The target was a bacterial glycine cleavage system H protein, a small carrier that shuttles reaction intermediates between the enzymes that break down glycine. The site examined here is a patch of helices and adjoining loops with both acidic and nonpolar side chains.

Target sequence: MDLSTLKFTKTHEWISVSADGAGALVGISDYAQESLGDVTYVELPKPGKAMKQGDVLATVESVKAASDIFAPAAGTVEAVNDVLTGTPEVINASPYEEGWICRLTLDAGSMEAALASGSLMDAAAYGEFCKGLSE

The binder was a nanobody (VHH) of 119 residues, with three variable loops, CDR1, CDR2 and CDR3, set on a framework.

Starting sequence: QVQLQESGGGLVQSGGSLRLSCAASRNIFSLNWIGWYRQAPGNQRELVASIRSRDRTNYVDSVKGRFTISRDIAENTVYLQMNSLNPEDTAVYYCKGLIVSERTVDAYWGKGTQVTVSS

Residues are numbered sequentially along each chain, without an antibody numbering scheme. All structures and binding outcomes here came from computational predictions of the interface, and none was measured. The starting design could not be placed confidently on the target.

## Trial 1: positions 34, 55 and 103

The nanobody received valine in place of Ile34 in CDR1, glycine in place of Asp55 in CDR2 and glutamate in place of Arg103 in CDR3. Without a reliable pose, the old residues had no known partners. The variant was a poorer predicted binder than the start and was dropped. Its placement was also uncertain, so contacts could not explain the decline.

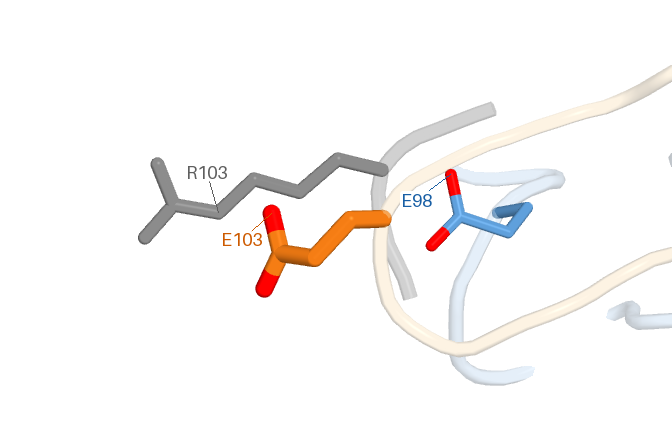
Glutamate in place of Arg103 with the target's Glu98, showing the old side chain in gray, the new one in orange and target residues in blue. Each close-up shows one of several predicted models, with close polar atoms joined by dashes; only those that persist from model to model count as bonds in the text.

## Trial 2: position 103

The starting design next took glycine in place of Arg103, whose contacts were still unknown. Predicted affinity was higher, and this became the best design so far. A credible pose emerged, with the backbone of Gly103 hydrogen-bonded to the target's Glu98. Glycine allows backbone shapes that other residues resist, which may have helped CDR3 settle against the target.

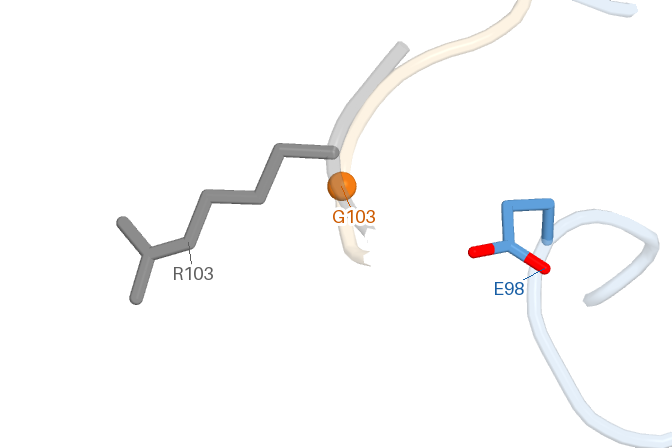
Glycine in place of Arg103, shown with the target's Glu98.

## Trial 3: positions 56, 58 and 98

This trial put tyrosine in place of Arg56 and alanine in place of Asn58 in CDR2, with threonine in place of Leu98 in CDR3. Arg56 had formed salt bridges with the target's Asp30 and Glu34, Asn58 had rested against Asp38, and Leu98 against Thr87 and Glu89. The mutations were expected to reduce affinity sharply and were discarded. No dependable pose remained. Lost charge pairing and lost packing were both plausible causes, but the trial could not separate them.

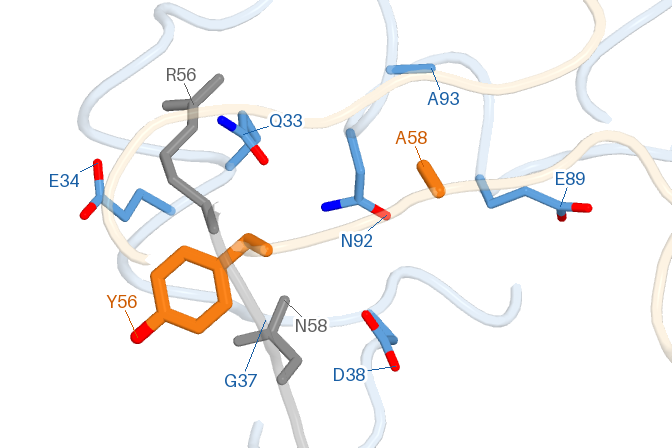
Tyrosine in place of Arg56 and alanine in place of Asn58, with target residues including Glu34 and Asp38.

## Trial 4: positions 32, 52 and 96

The mutations were valine in place of Asn32 in CDR1, lysine in place of Arg52 in CDR2 and arginine in place of Lys96 in CDR3. Asn32 had only grazed the target's Ala93. Arg52 had hydrogen-bonded to Gln33, paired with Glu34 and leaned on Asn92, while Lys96 had paired with Glu89. The result was a far better predicted binder, and all three were carried forward.

Val32 now packed against Ala93, and Lys52 kept the Glu34 and Asn92 contacts but not the bond to Gln33. Arg96 retained the Glu89 salt bridge and added a hydrogen bond to the backbone of Gly86. Elsewhere, the binder's Leu98 reached the target's Val90, and its Glu102 lost a backbone hydrogen bond to Glu98. Better nonpolar packing and arginine's additional hydrogen-bond donors may both have helped, though no single mutation could be credited.

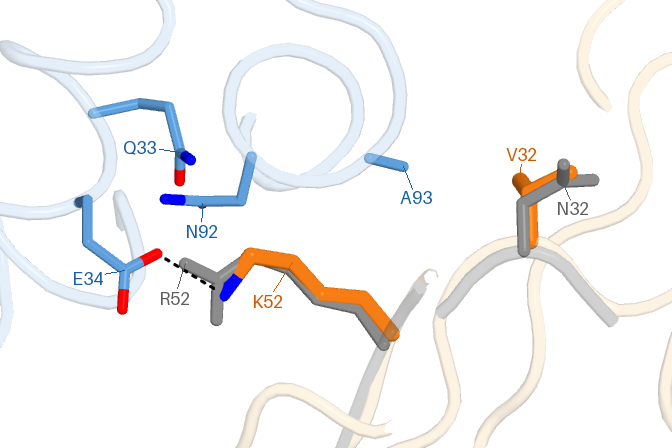
Lysine in place of Arg52 and valine in place of Asn32, with the target's Gln33, Glu34, Asn92 and Ala93.

## Trial 5: positions 32 and 52

Phenylalanine in place of Val32 came with serine in place of Lys52. The valine had touched the target's Ala93, and the lysine Glu34 and Asn92. Predicted affinity fell, so neither was kept. The nanobody adopted a different pose, with Phe32 against the target's Phe8 and Tyr96, and Ser52 only brushing Asp30 and Glu34. The ring may have been too bulky for the old spot, and serine could not replace the salt bridge.

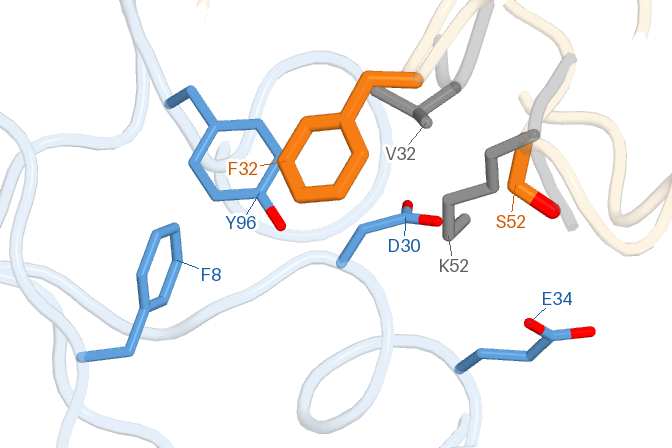
Phenylalanine in place of Val32 and serine in place of Lys52, with the old binder laid onto the new pose and the target's Phe8, Asp30, Glu34 and Tyr96 drawn.

## Trial 6: positions 50 and 56

CDR2 received alanine in place of Ser50, which had hydrogen-bonded to the target's Asp38, and lysine in place of Arg56, the partner of Asp30 and Glu34. This was a much poorer predicted binder and was set aside. It could not be positioned reliably. Alanine lacks serine's hydroxyl, and lysine, though positive, spans neighboring carboxylates less readily than arginine. Either difference could have mattered.

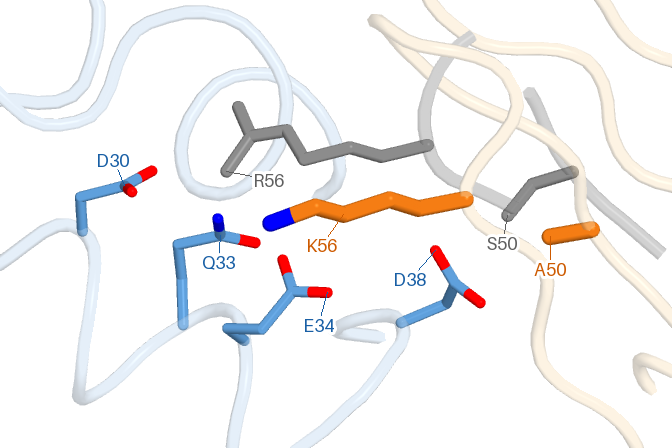
Lysine in place of Arg56 and alanine in place of Ser50, with the target's Asp30, Gln33, Glu34 and Asp38.

## Trial 7: positions 32 and 50

Here the binder took alanine in place of Val32 and valine in place of Ser50, residues that had met the target's Ala93 and Asp38, respectively. Predicted affinity was far lower, and the pair was rejected. The pose became uncertain. Alanine offered less surface for packing, and valine could not hydrogen-bond to the aspartate, so both may have contributed.

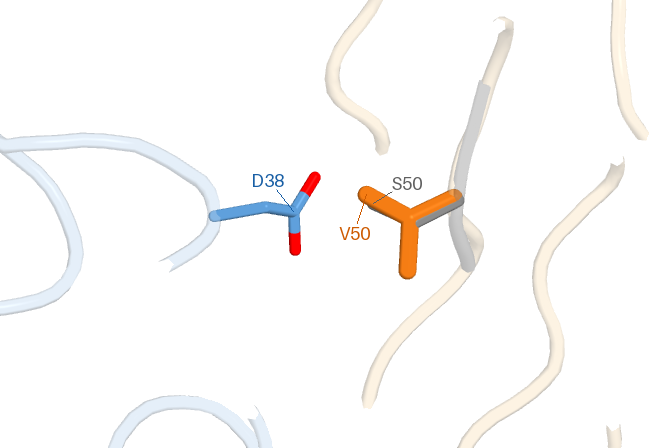
Valine in place of Ser50 with the target's Asp38, the variant laid onto the earlier design's pose.

## Trial 8: positions 56 and 105

Tyrosine in place of Arg56 was combined with threonine in place of Val105 in CDR3. Arg56 had bridged the target's Asp30 and Glu34, and Val105 had nestled against Val83, Val90 and Glu98. The pair was expected to reduce affinity greatly and was not retained. No trustworthy pose was found. Tyrosine removed a positive charge, while threonine put a polar group where valines had met, and either might have unsettled the interface.

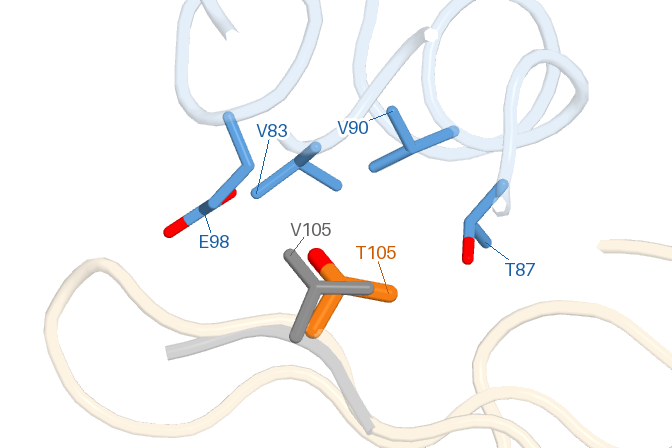
Threonine in place of Val105 with the target's Val83, Thr87, Val90 and Glu98, the variant laid onto the earlier design's pose.

## Trial 9: position 52

Arginine in place of Lys52 restored the starting residue. The lysine had paired with the target's Glu34 and lain against Asn92. Predicted affinity was lower, so lysine stayed. Arginine preserved those contacts and added hydrogen bonds to Gln33 and the backbone of Asn92, so the contacts did not explain the loss. Additional hydrogen bonds need not improve a design.

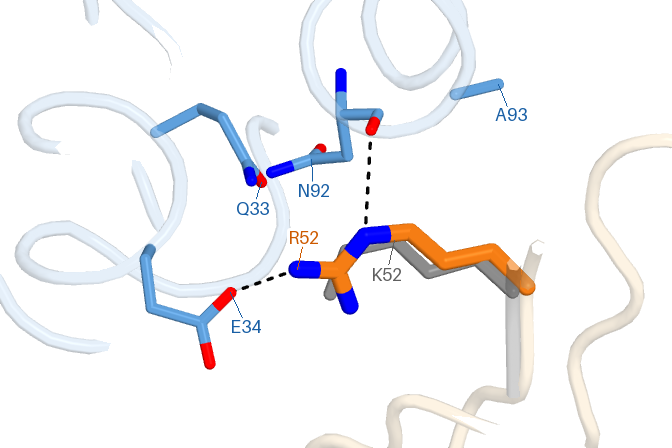
Arginine in place of Lys52, with the target's Gln33, Glu34, Asn92 and Ala93.

## Trial 10: positions 50 and 100

This variant carried lysine in place of Ser50 and, in CDR3, histidine in place of Val100. The serine had bonded to the target's Asp38, and the valine had packed against Glu98. A far poorer predicted binder resulted, and it was abandoned. Its pose was unresolved. Lysine could in principle pair with Asp38, but it may have been too long for the space, and histidine's polar ring may also have fitted badly.

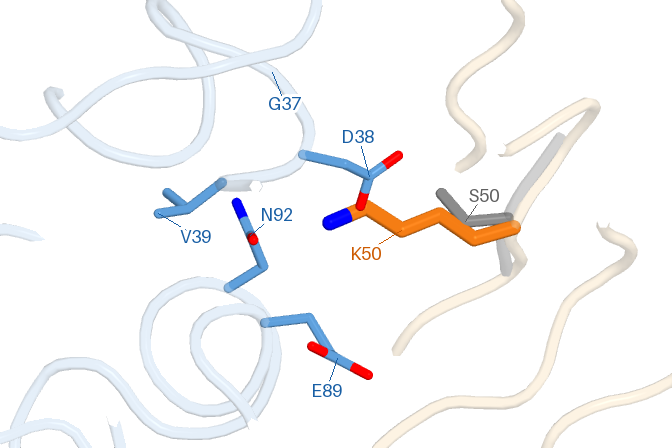
Lysine in place of Ser50 with target residues including Asp38 and Glu89, the variant laid onto the earlier design's pose.

## Trial 11: positions 34 and 101

The binder received valine in place of Ile34 and, in CDR3, glutamate in place of Ser101. Neither old residue had touched the target consistently. Together the mutations were expected to enhance affinity, and both joined the best design so far. The new residues made no persistent target contact either. An indirect effect on loop shape was possible, but the cause remained unclear.

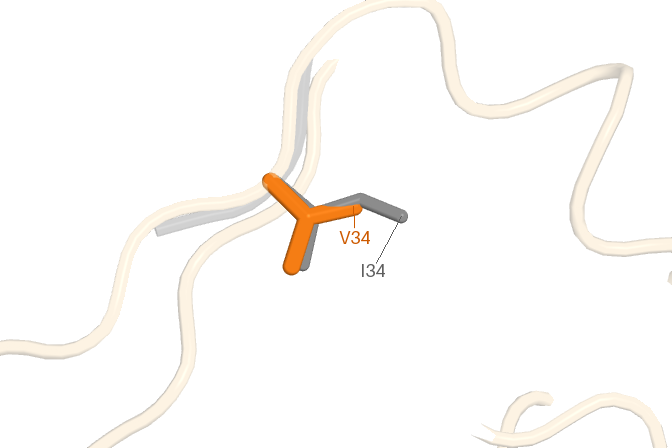
Valine in place of Ile34, with no target residue close enough to be drawn.

## Trial 12: position 100

The only mutation was isoleucine in place of Val100, which had lain against the target's Glu98. It gave a better predicted binder and was kept. Ile100 had the same partner. Its extra carbon probably filled the space beside the glutamate's nonpolar stem more fully, while preserving valine's branched, nonpolar character.

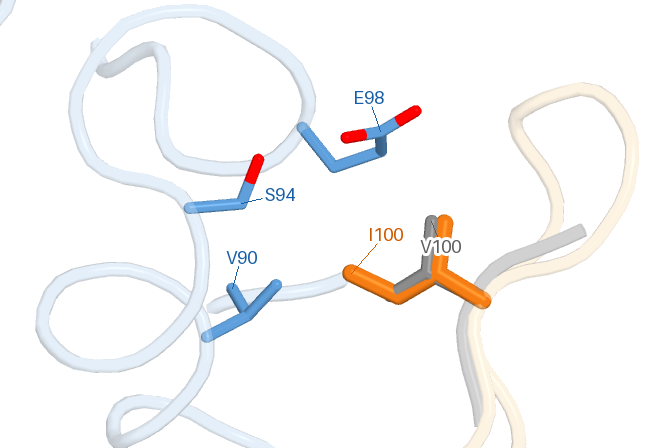
Isoleucine in place of Val100, with the target's Val90, Ser94 and Glu98.

## Trial 13: position 58

CDR2 took histidine in place of Asn58, which by then made only glancing contact with the target's Gly37 and Asp38. Predicted affinity declined, and asparagine was retained. His58 hydrogen-bonded to the backbone of Glu34 and pressed against Glu34 and Gly37. These closer contacts did not account for the decline, although the ring might have crowded its neighbors.

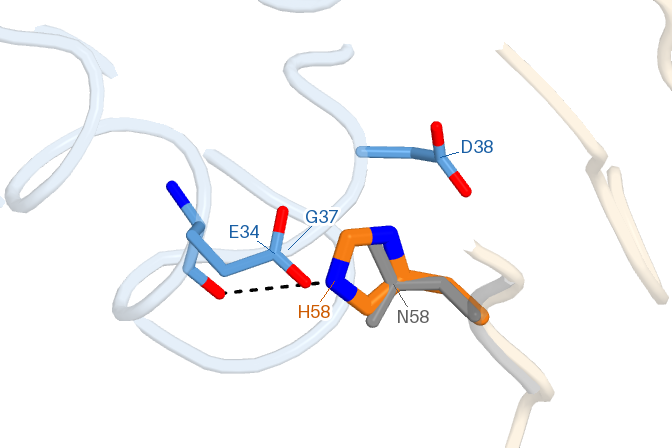
Histidine in place of Asn58, with the target's Glu34, Gly37 and Asp38.

## Trial 14: positions 98 and 105

CDR3 received tyrosine in place of Leu98 and phenylalanine in place of Val105. The leucine had covered the target's Thr87, Glu89 and Val90, and the valine Val83, Val90 and Glu98. Predicted affinity dropped steeply, and neither mutation was adopted. The variant had no convincing placement. Both old residues had converged on Val90, so there may have been too little room for one or both rings.

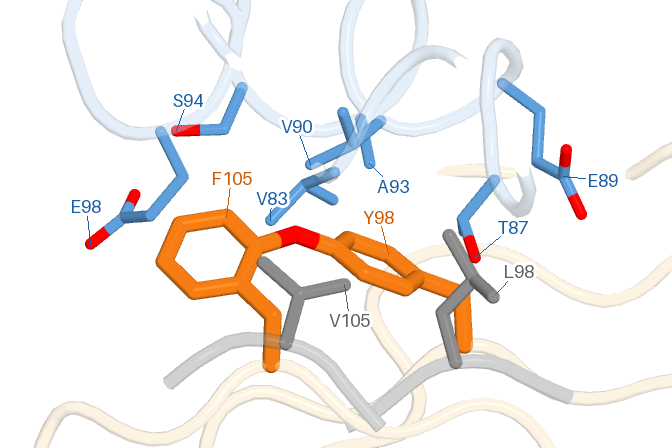
Phenylalanine in place of Val105 and tyrosine in place of Leu98, with target residues including Val83, Thr87, Glu89 and Val90, the variant laid onto the earlier design's pose.

## Trial 15: position 50

Isoleucine in place of Ser50, the hydrogen-bond partner of the target's Asp38, was tested alone. It was expected to reduce affinity severely, so serine remained. A reliable pose was again missing. This isolated position 50 as sensitive and agreed with the combinations containing alanine, valine or lysine there. All lacked a small side chain bearing a hydroxyl, which was probably what suited Asp38.

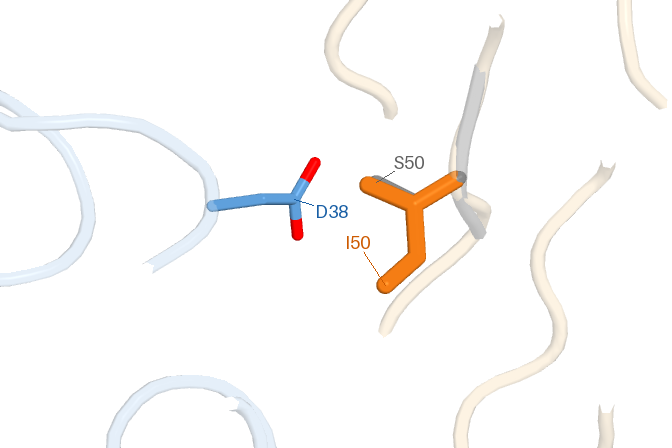
Isoleucine in place of Ser50 with the target's Asp38, the variant laid onto the earlier design's pose.

## Trial 16: position 33

CDR1 took tyrosine in place of Trp33, which had hydrogen-bonded to the target's Asp38 and packed against Asp38 and Glu89. Predicted affinity was essentially unchanged, and the best design so far kept tryptophan. Tyr33 maintained the hydrogen bond and the Glu89 contact, while trading packing on Asp38 for Asn92. Either aromatic ring with a hydrogen-bond donor seemed able to serve.

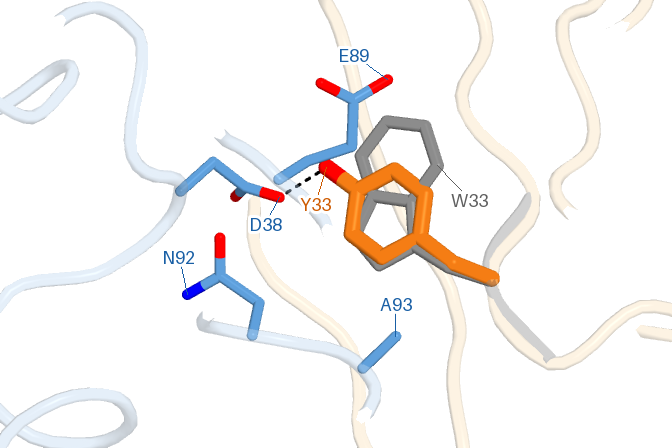
Tyrosine in place of Trp33, with the target's Asp38, Glu89, Asn92 and Ala93.

## Trial 17: position 52

This trial placed isoleucine in place of Lys52, which had paired with the target's Glu34 and touched Asn92. The variant was a much poorer predicted binder and was discarded. Ile52 still met Asn92, but the salt bridge was gone, as was the packing of the binder's Trp33 against Asp38. The missing charge was the likelier cause, since Tyr33 had given up that same packing without penalty.

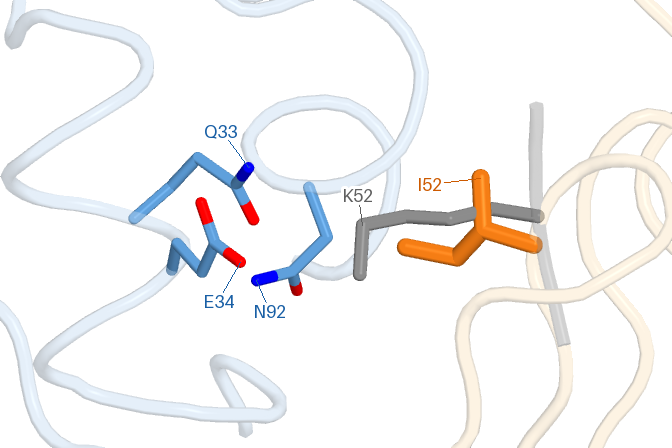
Isoleucine in place of Lys52, with the target's Gln33, Glu34 and Asn92.

## The resulting design

The best design overall came from trial 12 and carried Val32, Val34, Lys52, Arg96, Ile100, Glu101 and Gly103 as its mutations. Its predicted affinity was far higher than the start's, and its interface was modelled with confidence.

Final sequence: QVQLQESGGGLVQSGGSLRLSCAASRNIFSLVWVGWYRQAPGNQRELVASIKSRDRTNYVDSVKGRFTISRDIAENTVYLQMNSLNPEDTAVYYCRGLIIEEGTVDAYWGKGTQVTVSS

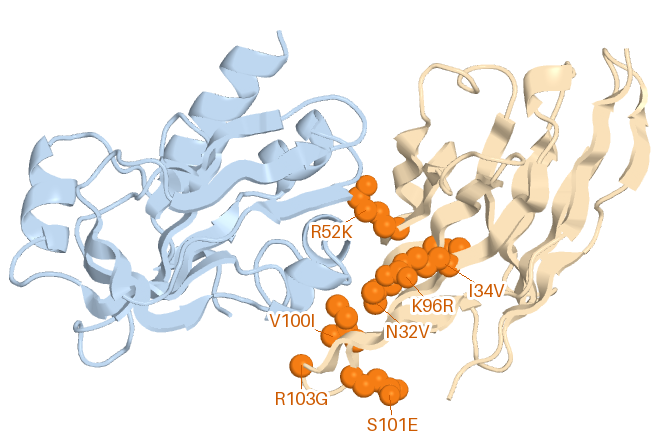
The whole final complex, with the target in pale blue, the binder in pale orange and side chains that differ from the start as orange spheres.

## What the target wanted

The predictions favored positive charges facing the target's acidic residues: the binder's Lys52 at Glu34, Arg56 at Asp30 and Glu34, and Arg96 at Glu89 and the Gly86 backbone. At position 52, lysine outperformed arginine and, by a wide margin, isoleucine. The target's Asp38 was best served by the small hydroxyl-bearing Ser50 and an aromatic donor, tryptophan or tyrosine, at position 33.

Elsewhere the models favored medium-sized aliphatic side chains: Val32 against the target's Ala93, Leu98 and Val105 around Val90, and Ile100 against Glu98. Glycine was preferred to arginine at binder position 103. The framework's Leu47 and Val60 touched the target's Asp38 and Val63, respectively, but were never varied.

The predictions argued against replacing Ser50, removing the charge at position 52 or putting histidine at position 58. They also discouraged replacing Arg56 or putting rings or polar groups at the aliphatic positions, although those mutations were tested only in combinations.